The target is the bacterial small ribosomal subunit protein bS16.

Target sequence: MLKIKLTPTGKRNHRQYRIVVAEDREKLTGNIIEHLGHFDPHAKADQVKLNRDLYQSWLAKGAQPTQTIRALVAKSQMVSPANH

Starting minibinder sequence: MPPLDEEEAAMYNAVAAIASSPELVIRIMNEMIEEEPDPEMKRRNRRIRAQYIAEIRREGRLQ

The two are predicted to dock like this:
């Protein structure tokens, strides 16, 4: 099953998160299939950046967003659209 | 509970800002804990969740 989820990146004292498409069973050794955007909890503005067209195309292919992703997408609608 | 450091506070505030309910905040924090491979960062994420739960209980907002 394809999932859309956050994956942590960056240094211990400055974690950021990528929004990615991955297979559900890949949690031990999986490869990231696609990068859709990022979430930076340290930013004062534009904490969420998402490629909306790419996100929608993966939804159409049956990728399942986690509740975290659904919340981030809703929040990102109040900020600038995702870049390509 | 020990106070949150700068990184923990940033995460706490960011998650609280994107969620529509206390239950959703907790679910988001659970997912972030599960996805974190670094044991030290996993402990820090658990501290953030614990701080949030304590604050919500103090406010009487958690059922």
């Amino acid at each position: 099953m394809l999932k859309i989820k956050l994956t942590p990146t960056g240094k211990r004292n400055h974690r950021q998160y990528r929004i990615v498409v991955a297979e559900d069973r890949e949690k031990l050794t999986g490869n990231i299939i696609e990068h859709l955007g990022h979430f930076d909890p340290h930013a004062k503005a534009d904490q969420v950046k998402l490629n909306r067209d790419l996100y929608q195309s993966w939804l159409a292919k049956g990728a399942q967003p986690t509740q975290t992703i659904r919340a981030l997408v809703a929040k990102s609608q109040m900020v600038s659209p995702a870049n390509h | 509970m020990p106070p949150l450091d700068e990184e923990e506070a940033a995460m706490y505030n960011a998650v609280a800002a994107i969620a529509s309910s206390p239950e959703l905040v907790i679910r988001i924090m659970n997912e972030m804990i599960e996805e974190e491979p670094d044991p030290e960062m996993k402990r820090r994420n658990r501290r953030i969740r614990a701080q949030y739960i304590a604050e919500i209980r103090r406010e009487g907002r958690l059922q």

All structures and binding effects described here are computed predictions, not laboratory measurements.

## Variant 1

What happens when the binder takes A14T in helix 1 and L24W in helix 2?

Result: Predicted binding is essentially unchanged, so the starting design remains the incumbent. Threonine rests against target F39 and P41, as alanine does. Tryptophan lies against target Q67 and A71, which leucine only grazes, but helix 1 loses packing with target H42 and Y17, possibly cancelling any gain.

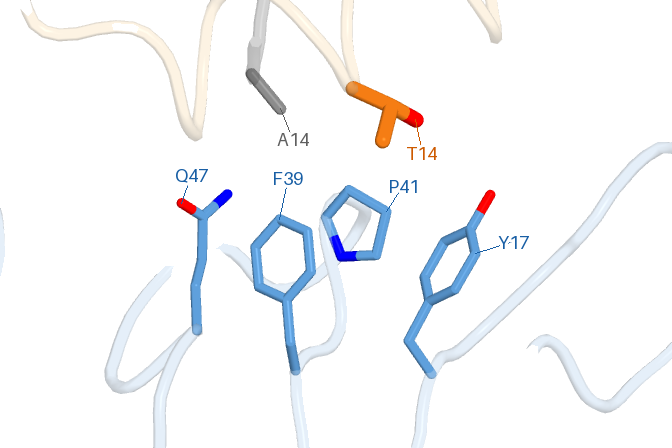
A14T, with the old side chain gray, the new one orange, and target Y17, F39, P41 and Q47 blue. Only one of the repeated predictions is pictured each time, with dashes for its possible hydrogen bonds; the description keeps to bonds found in a majority of the models.

## Variant 2

How does the binder fare with methionines in helices 1 and 2, through A14M and I28M?

Result: Predicted binding stays level, and neither mutation is kept. Binder position 28 adds target A71 to its contact with T68. Position 14 keeps target F39 but loses P41, while binder M11 parts from target Y17 and P41.

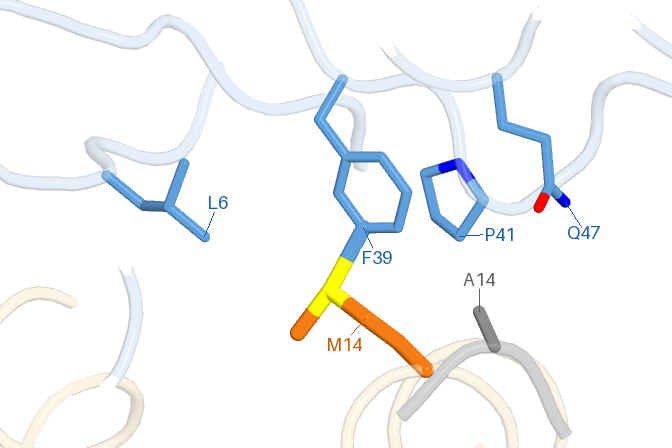
A14M beside target L6, F39, P41 and Q47.

## Variant 3

What does shortening a helix 2 side chain with E31S do?

Result: It reduces predicted binding, so E31 stays. The glutamate hydrogen-bonds to target T66 and T68, including the T68 backbone. Serine only brushes T68 and is probably too short to replace those bonds.

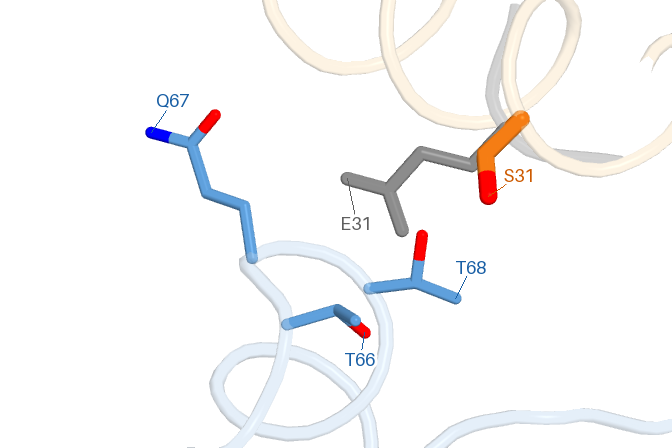
E31S with target T66, Q67 and T68.

## Variant 4

Does a branched side chain in helix 1, A14I, make a difference?

Result: Predicted binding is about the same, and alanine is retained. Isoleucine meets the same target residues, F39 and P41, so its bulk finds no new partner. Nearby, binder A10 and M11 lose packing with target H42 and P41, respectively.

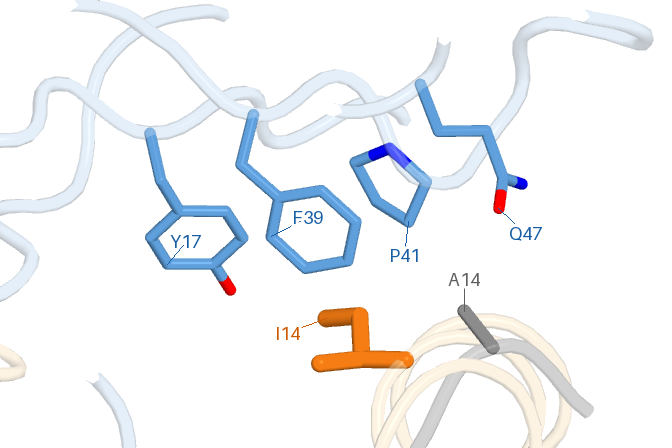
A14I near target Y17, F39, P41 and Q47.

## Variant 5

What follows from pairing R27V and I28M in helix 2?

Result: Predicted binding is improved, making this the incumbent. Valine sits against target Q67, which arginine hardly reaches, and methionine preserves the contact with target T68. Binder M41 and R44 also gain contacts with target N13. The closer fit at Q67 may help, but neither mutation is tested alone.

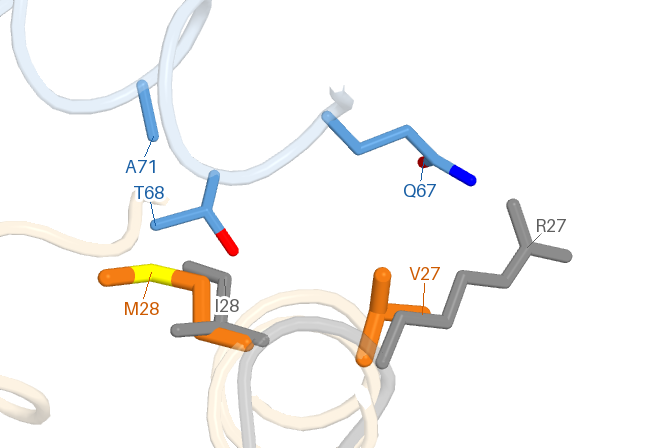
R27V and I28M with target Q67, T68 and A71.

## Variant 6

How do two charge changes play out, L24E in helix 2 and E40K in helix 3?

Result: They leave predicted binding largely unchanged and are dropped. Binder position 24 trades packing against target A71 for a hydrogen bond to Q67. Lysine at 40 cannot keep glutamate's salt bridge to target R12, suggesting that this bridge is dispensable or its loss is offset.

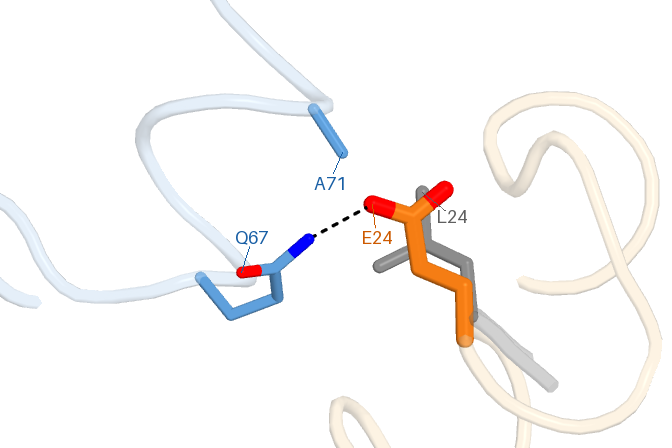
L24E beside target Q67 and A71.

## Variant 7

What if E7Y in helix 1 accompanies V27M in helix 2?

Result: Predicted binding is reduced, and the incumbent stands. Methionine touches target Q67 just as valine does. Tyrosine lies against target N13, H14, R15 and H42 but lacks glutamate's hydrogen bonds to the two histidines. That loss is a plausible cause, though V27M may contribute.

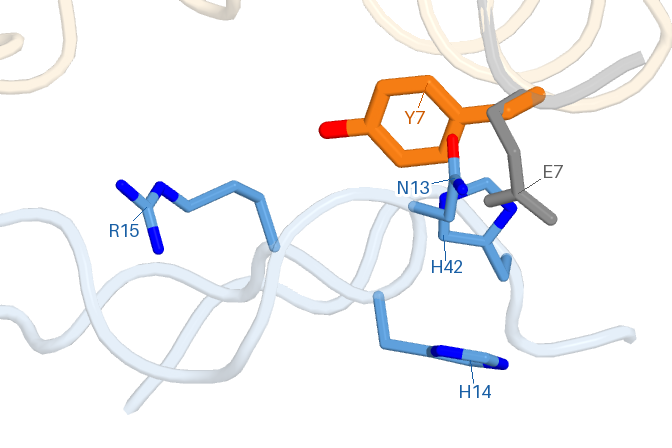
E7Y among target N13, H14, R15 and H42.

## Variant 8

What is the effect of E35D in helix 2 with D38W in the following loop?

Result: Predicted binding shows little change, and both are set aside. The shorter aspartate loses the salt bridge to target K5, and tryptophan loses the one to target R12. The contacts do not explain why these losses are tolerated.

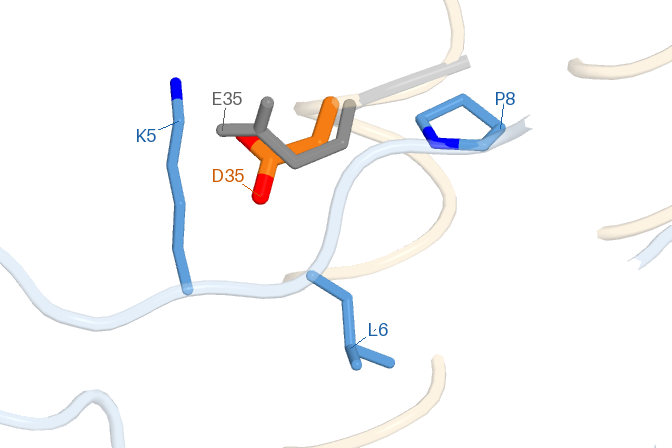
E35D near target K5, L6 and P8.

## Variant 9

How does a polar mutation in helix 3, M41Q, compare?

Result: Predicted binding holds steady, so M41 remains. Methionine lies against target R12, N13 and R15, whereas glutamine keeps R15 and hydrogen-bonds to the N13 backbone. A polar bond may be standing in for lost packing.

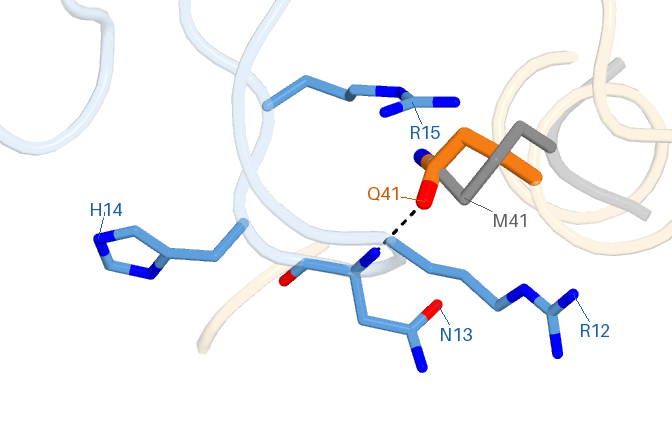
M41Q alongside target R12, N13, H14 and R15.

## Variant 10

What comes of M11I in helix 1?

Result: This mutation improves predicted binding and joins the incumbent. Isoleucine keeps methionine's contact with target P41 but gives up Y17. Elsewhere, binder E36 gains target P8 and binder R44 bonds to the target R12 backbone, while other contacts with that loop disappear. A less flexible side chain might fit better, but the contacts offer no clear explanation.

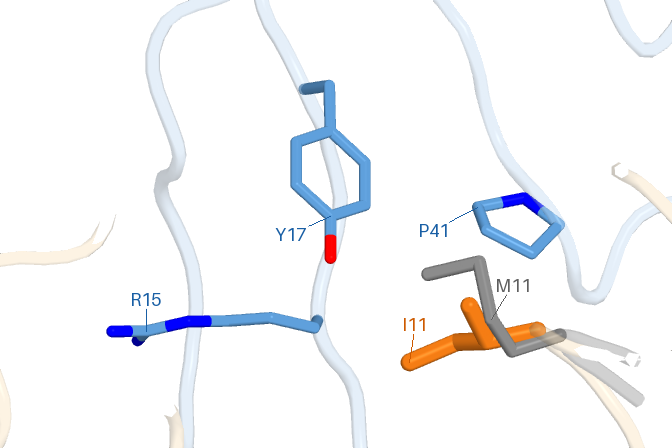
M11I with target R15, Y17 and P41.

## Variant 11

Does lengthening a helix 1 side chain with A17Q matter?

Result: Predicted binding is effectively unchanged, and A17 stays. Alanine hydrogen-bonds through its backbone to target K75, while glutamine only skims target Q47 and K75. Binder E40 regains its salt bridge to target R12, perhaps compensating.

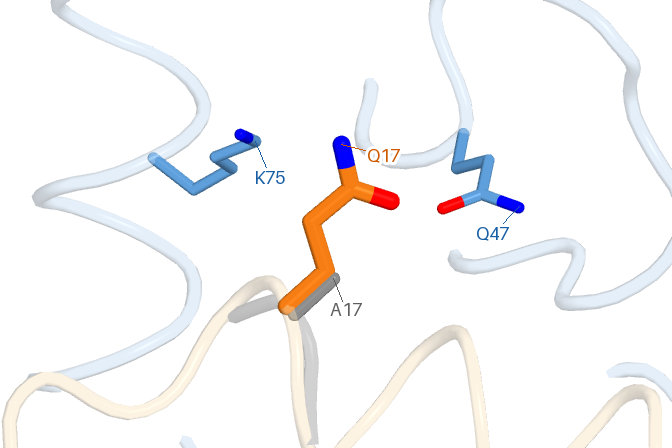
A17Q near target Q47 and K75.

## Variant 12

How does the binder respond to V25F in helix 2 and I56A in helix 3?

Result: Predicted binding is greatly improved, and both mutations enter the incumbent. Neither position has a stable target contact before or after. The only new packing, between binder D38 and target R12, hardly explains so large an effect. The pair may help the binder's own helices fit together, though their separate contributions are unknown.

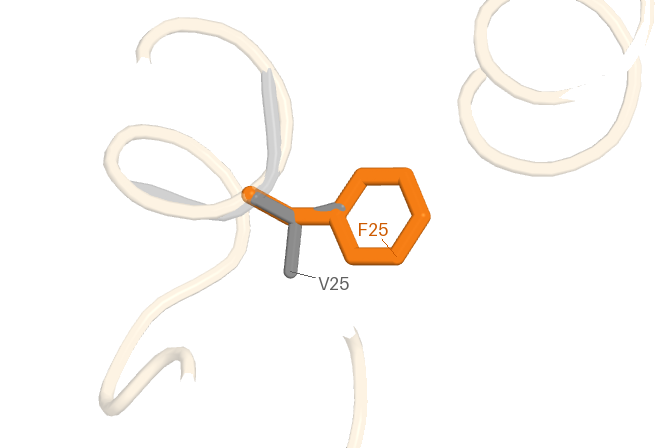
V25F, with no target residue close enough to be drawn.

## Variant 13

What do two valines do, A14V in helix 1 and M32V in helix 2?

Result: They reduce predicted binding and are discarded. Binder position 14 still meets target F39 and P41, and position 32 still meets target Y17. Binder L24 and D38, however, lose packing with target A71 and R12, respectively. Valine's weak preference for helices could matter, although similarly branched residues at 14 are tolerated in earlier variants.

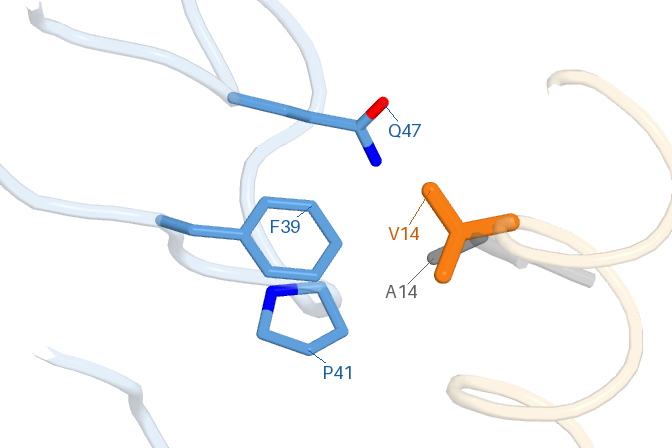
A14V beside target F39, P41 and Q47.

## Variant 14

What about two tyrosines, E36Y in the loop after helix 2 and R44Y in helix 3?

Result: Predicted binding is sharply reduced, leaving the incumbent in place. Binder Y36 touches target P8 and Y17 but cannot form glutamate's salt bridge to R15. Binder Y44 loses arginine's hydrogen bonds to target N13 and the R12 backbone, and binder D38 also loses its bridge to R12. Aromatic packing seems a poor substitute for this polar network.

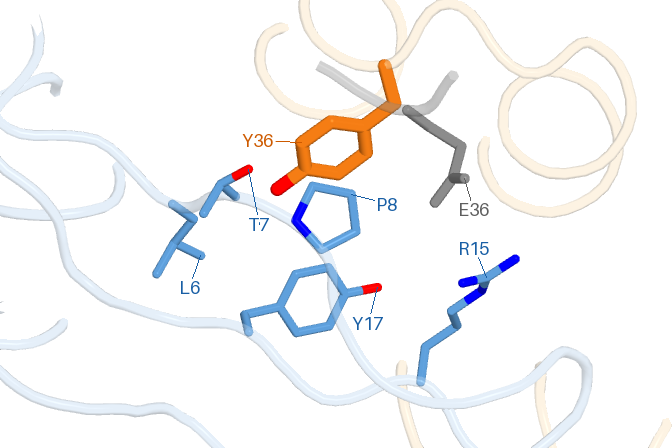
E36Y with target L6, T7, P8, R15 and Y17.

## Variant 15

What does removing a methyl group from helix 1 with A10G change?

Result: Predicted binding is much the same, and A10 is retained. Alanine rests on target H42, whereas glycine scarcely reaches H42 or P41. This small contact appears to contribute little.

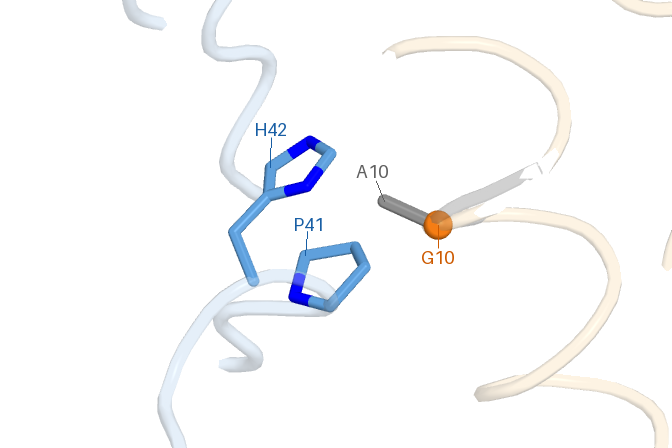
A10G near target P41 and H42.

## Variant 16

How does a longer acid, D38E, do in the binder's loop before helix 3?

Result: There is no clear change in predicted binding, so D38 stays. Despite having the same charge, glutamate loses aspartate's packing and salt bridge with target R12 and only grazes R15. As with D38W, this bridge looks dispensable.

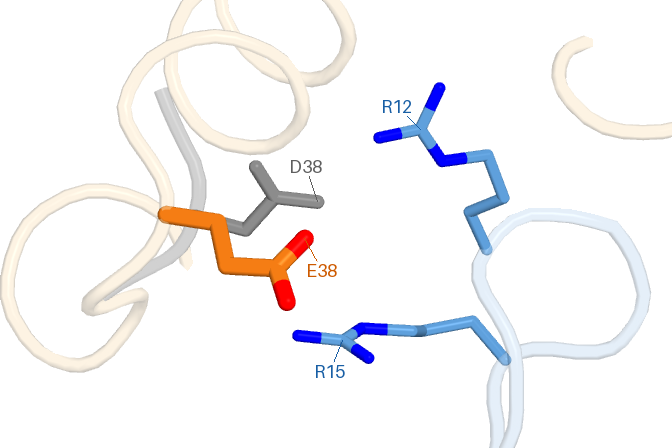
D38E beside target R12 and R15.

## Variant 17

What happens when A14T in helix 1 is combined with E36P in the loop after helix 2?

Result: Predicted binding is greatly reduced, and neither is kept. Threonine retains target F39 and P41 and adds hydrogen bonds to Q47 and the P41 backbone. Proline keeps target P8 but loses the salt bridge to R15, and it restricts the binder's backbone. Since A14T is tolerated in variant 1, E36P is the likelier cause, although the backgrounds differ.

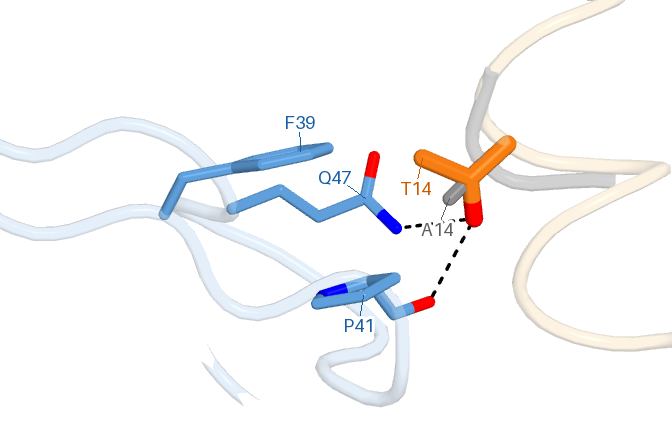
A14T with target F39, P41 and Q47.

## Variant 18

Where does an aromatic mutation in helix 3, M41Y, lead?

Result: Predicted binding is nearly unchanged, and the incumbent carries on. Methionine contacts target R12 and R15, while tyrosine keeps R15 and hydrogen-bonds to the N13 backbone. Glutamine makes a similar exchange, suggesting a permissive position.

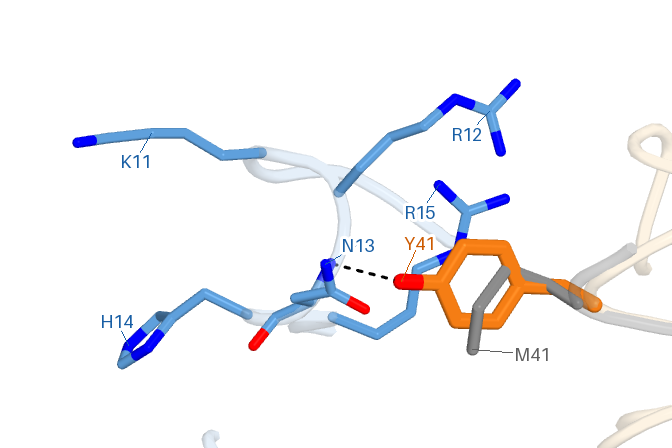
M41Y alongside target K11, R12, N13, H14 and R15.

## What the predictions favor

The best design is variant 12, which carries M11I, V25F, R27V, I28M and I56A. Its predicted binding is greatly improved over the start, and its interface is modelled with confidence.

Final sequence: MPPLDEEEAAIYNAVAAIASSPELFIVMMNEMIEEEPDPEMKRRNRRIRAQYIAEARREGRLQ

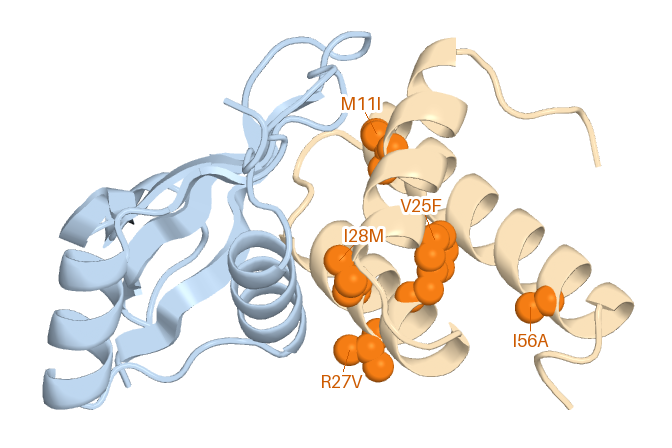
The final complex, with the target pale blue, the binder pale orange and side chains that differ from the start as orange spheres.

The predictions favor glutamates at three binder positions: E31 to hydrogen-bond around target T68, E36 to pair with target R15, and E7 to bond with target H42 and the backbone of H14 and R15. Binder R44 adds hydrogen bonds to target R12 and N13. Of these four binder residues, only E31 is tested alone.

Nonpolar side chains supply much of the remaining interface. Binder I11, A14 and I18 cover target P41, F39 and L72, while M32 meets target Y17. Binder V27 and M28 lie against target Q67 and T68. Away from the interface, the binder's F25 and A56 are strongly favored as a pair.

Binder positions 10, 17, 38 and 41 tolerate the changes tried, and extra bulk at 14 brings no evident gain. The predictions argue against shortening E31 to serine, combining valines at 14 and 32, or making paired mutations that give up the polar bonds of E7, E36 or R44.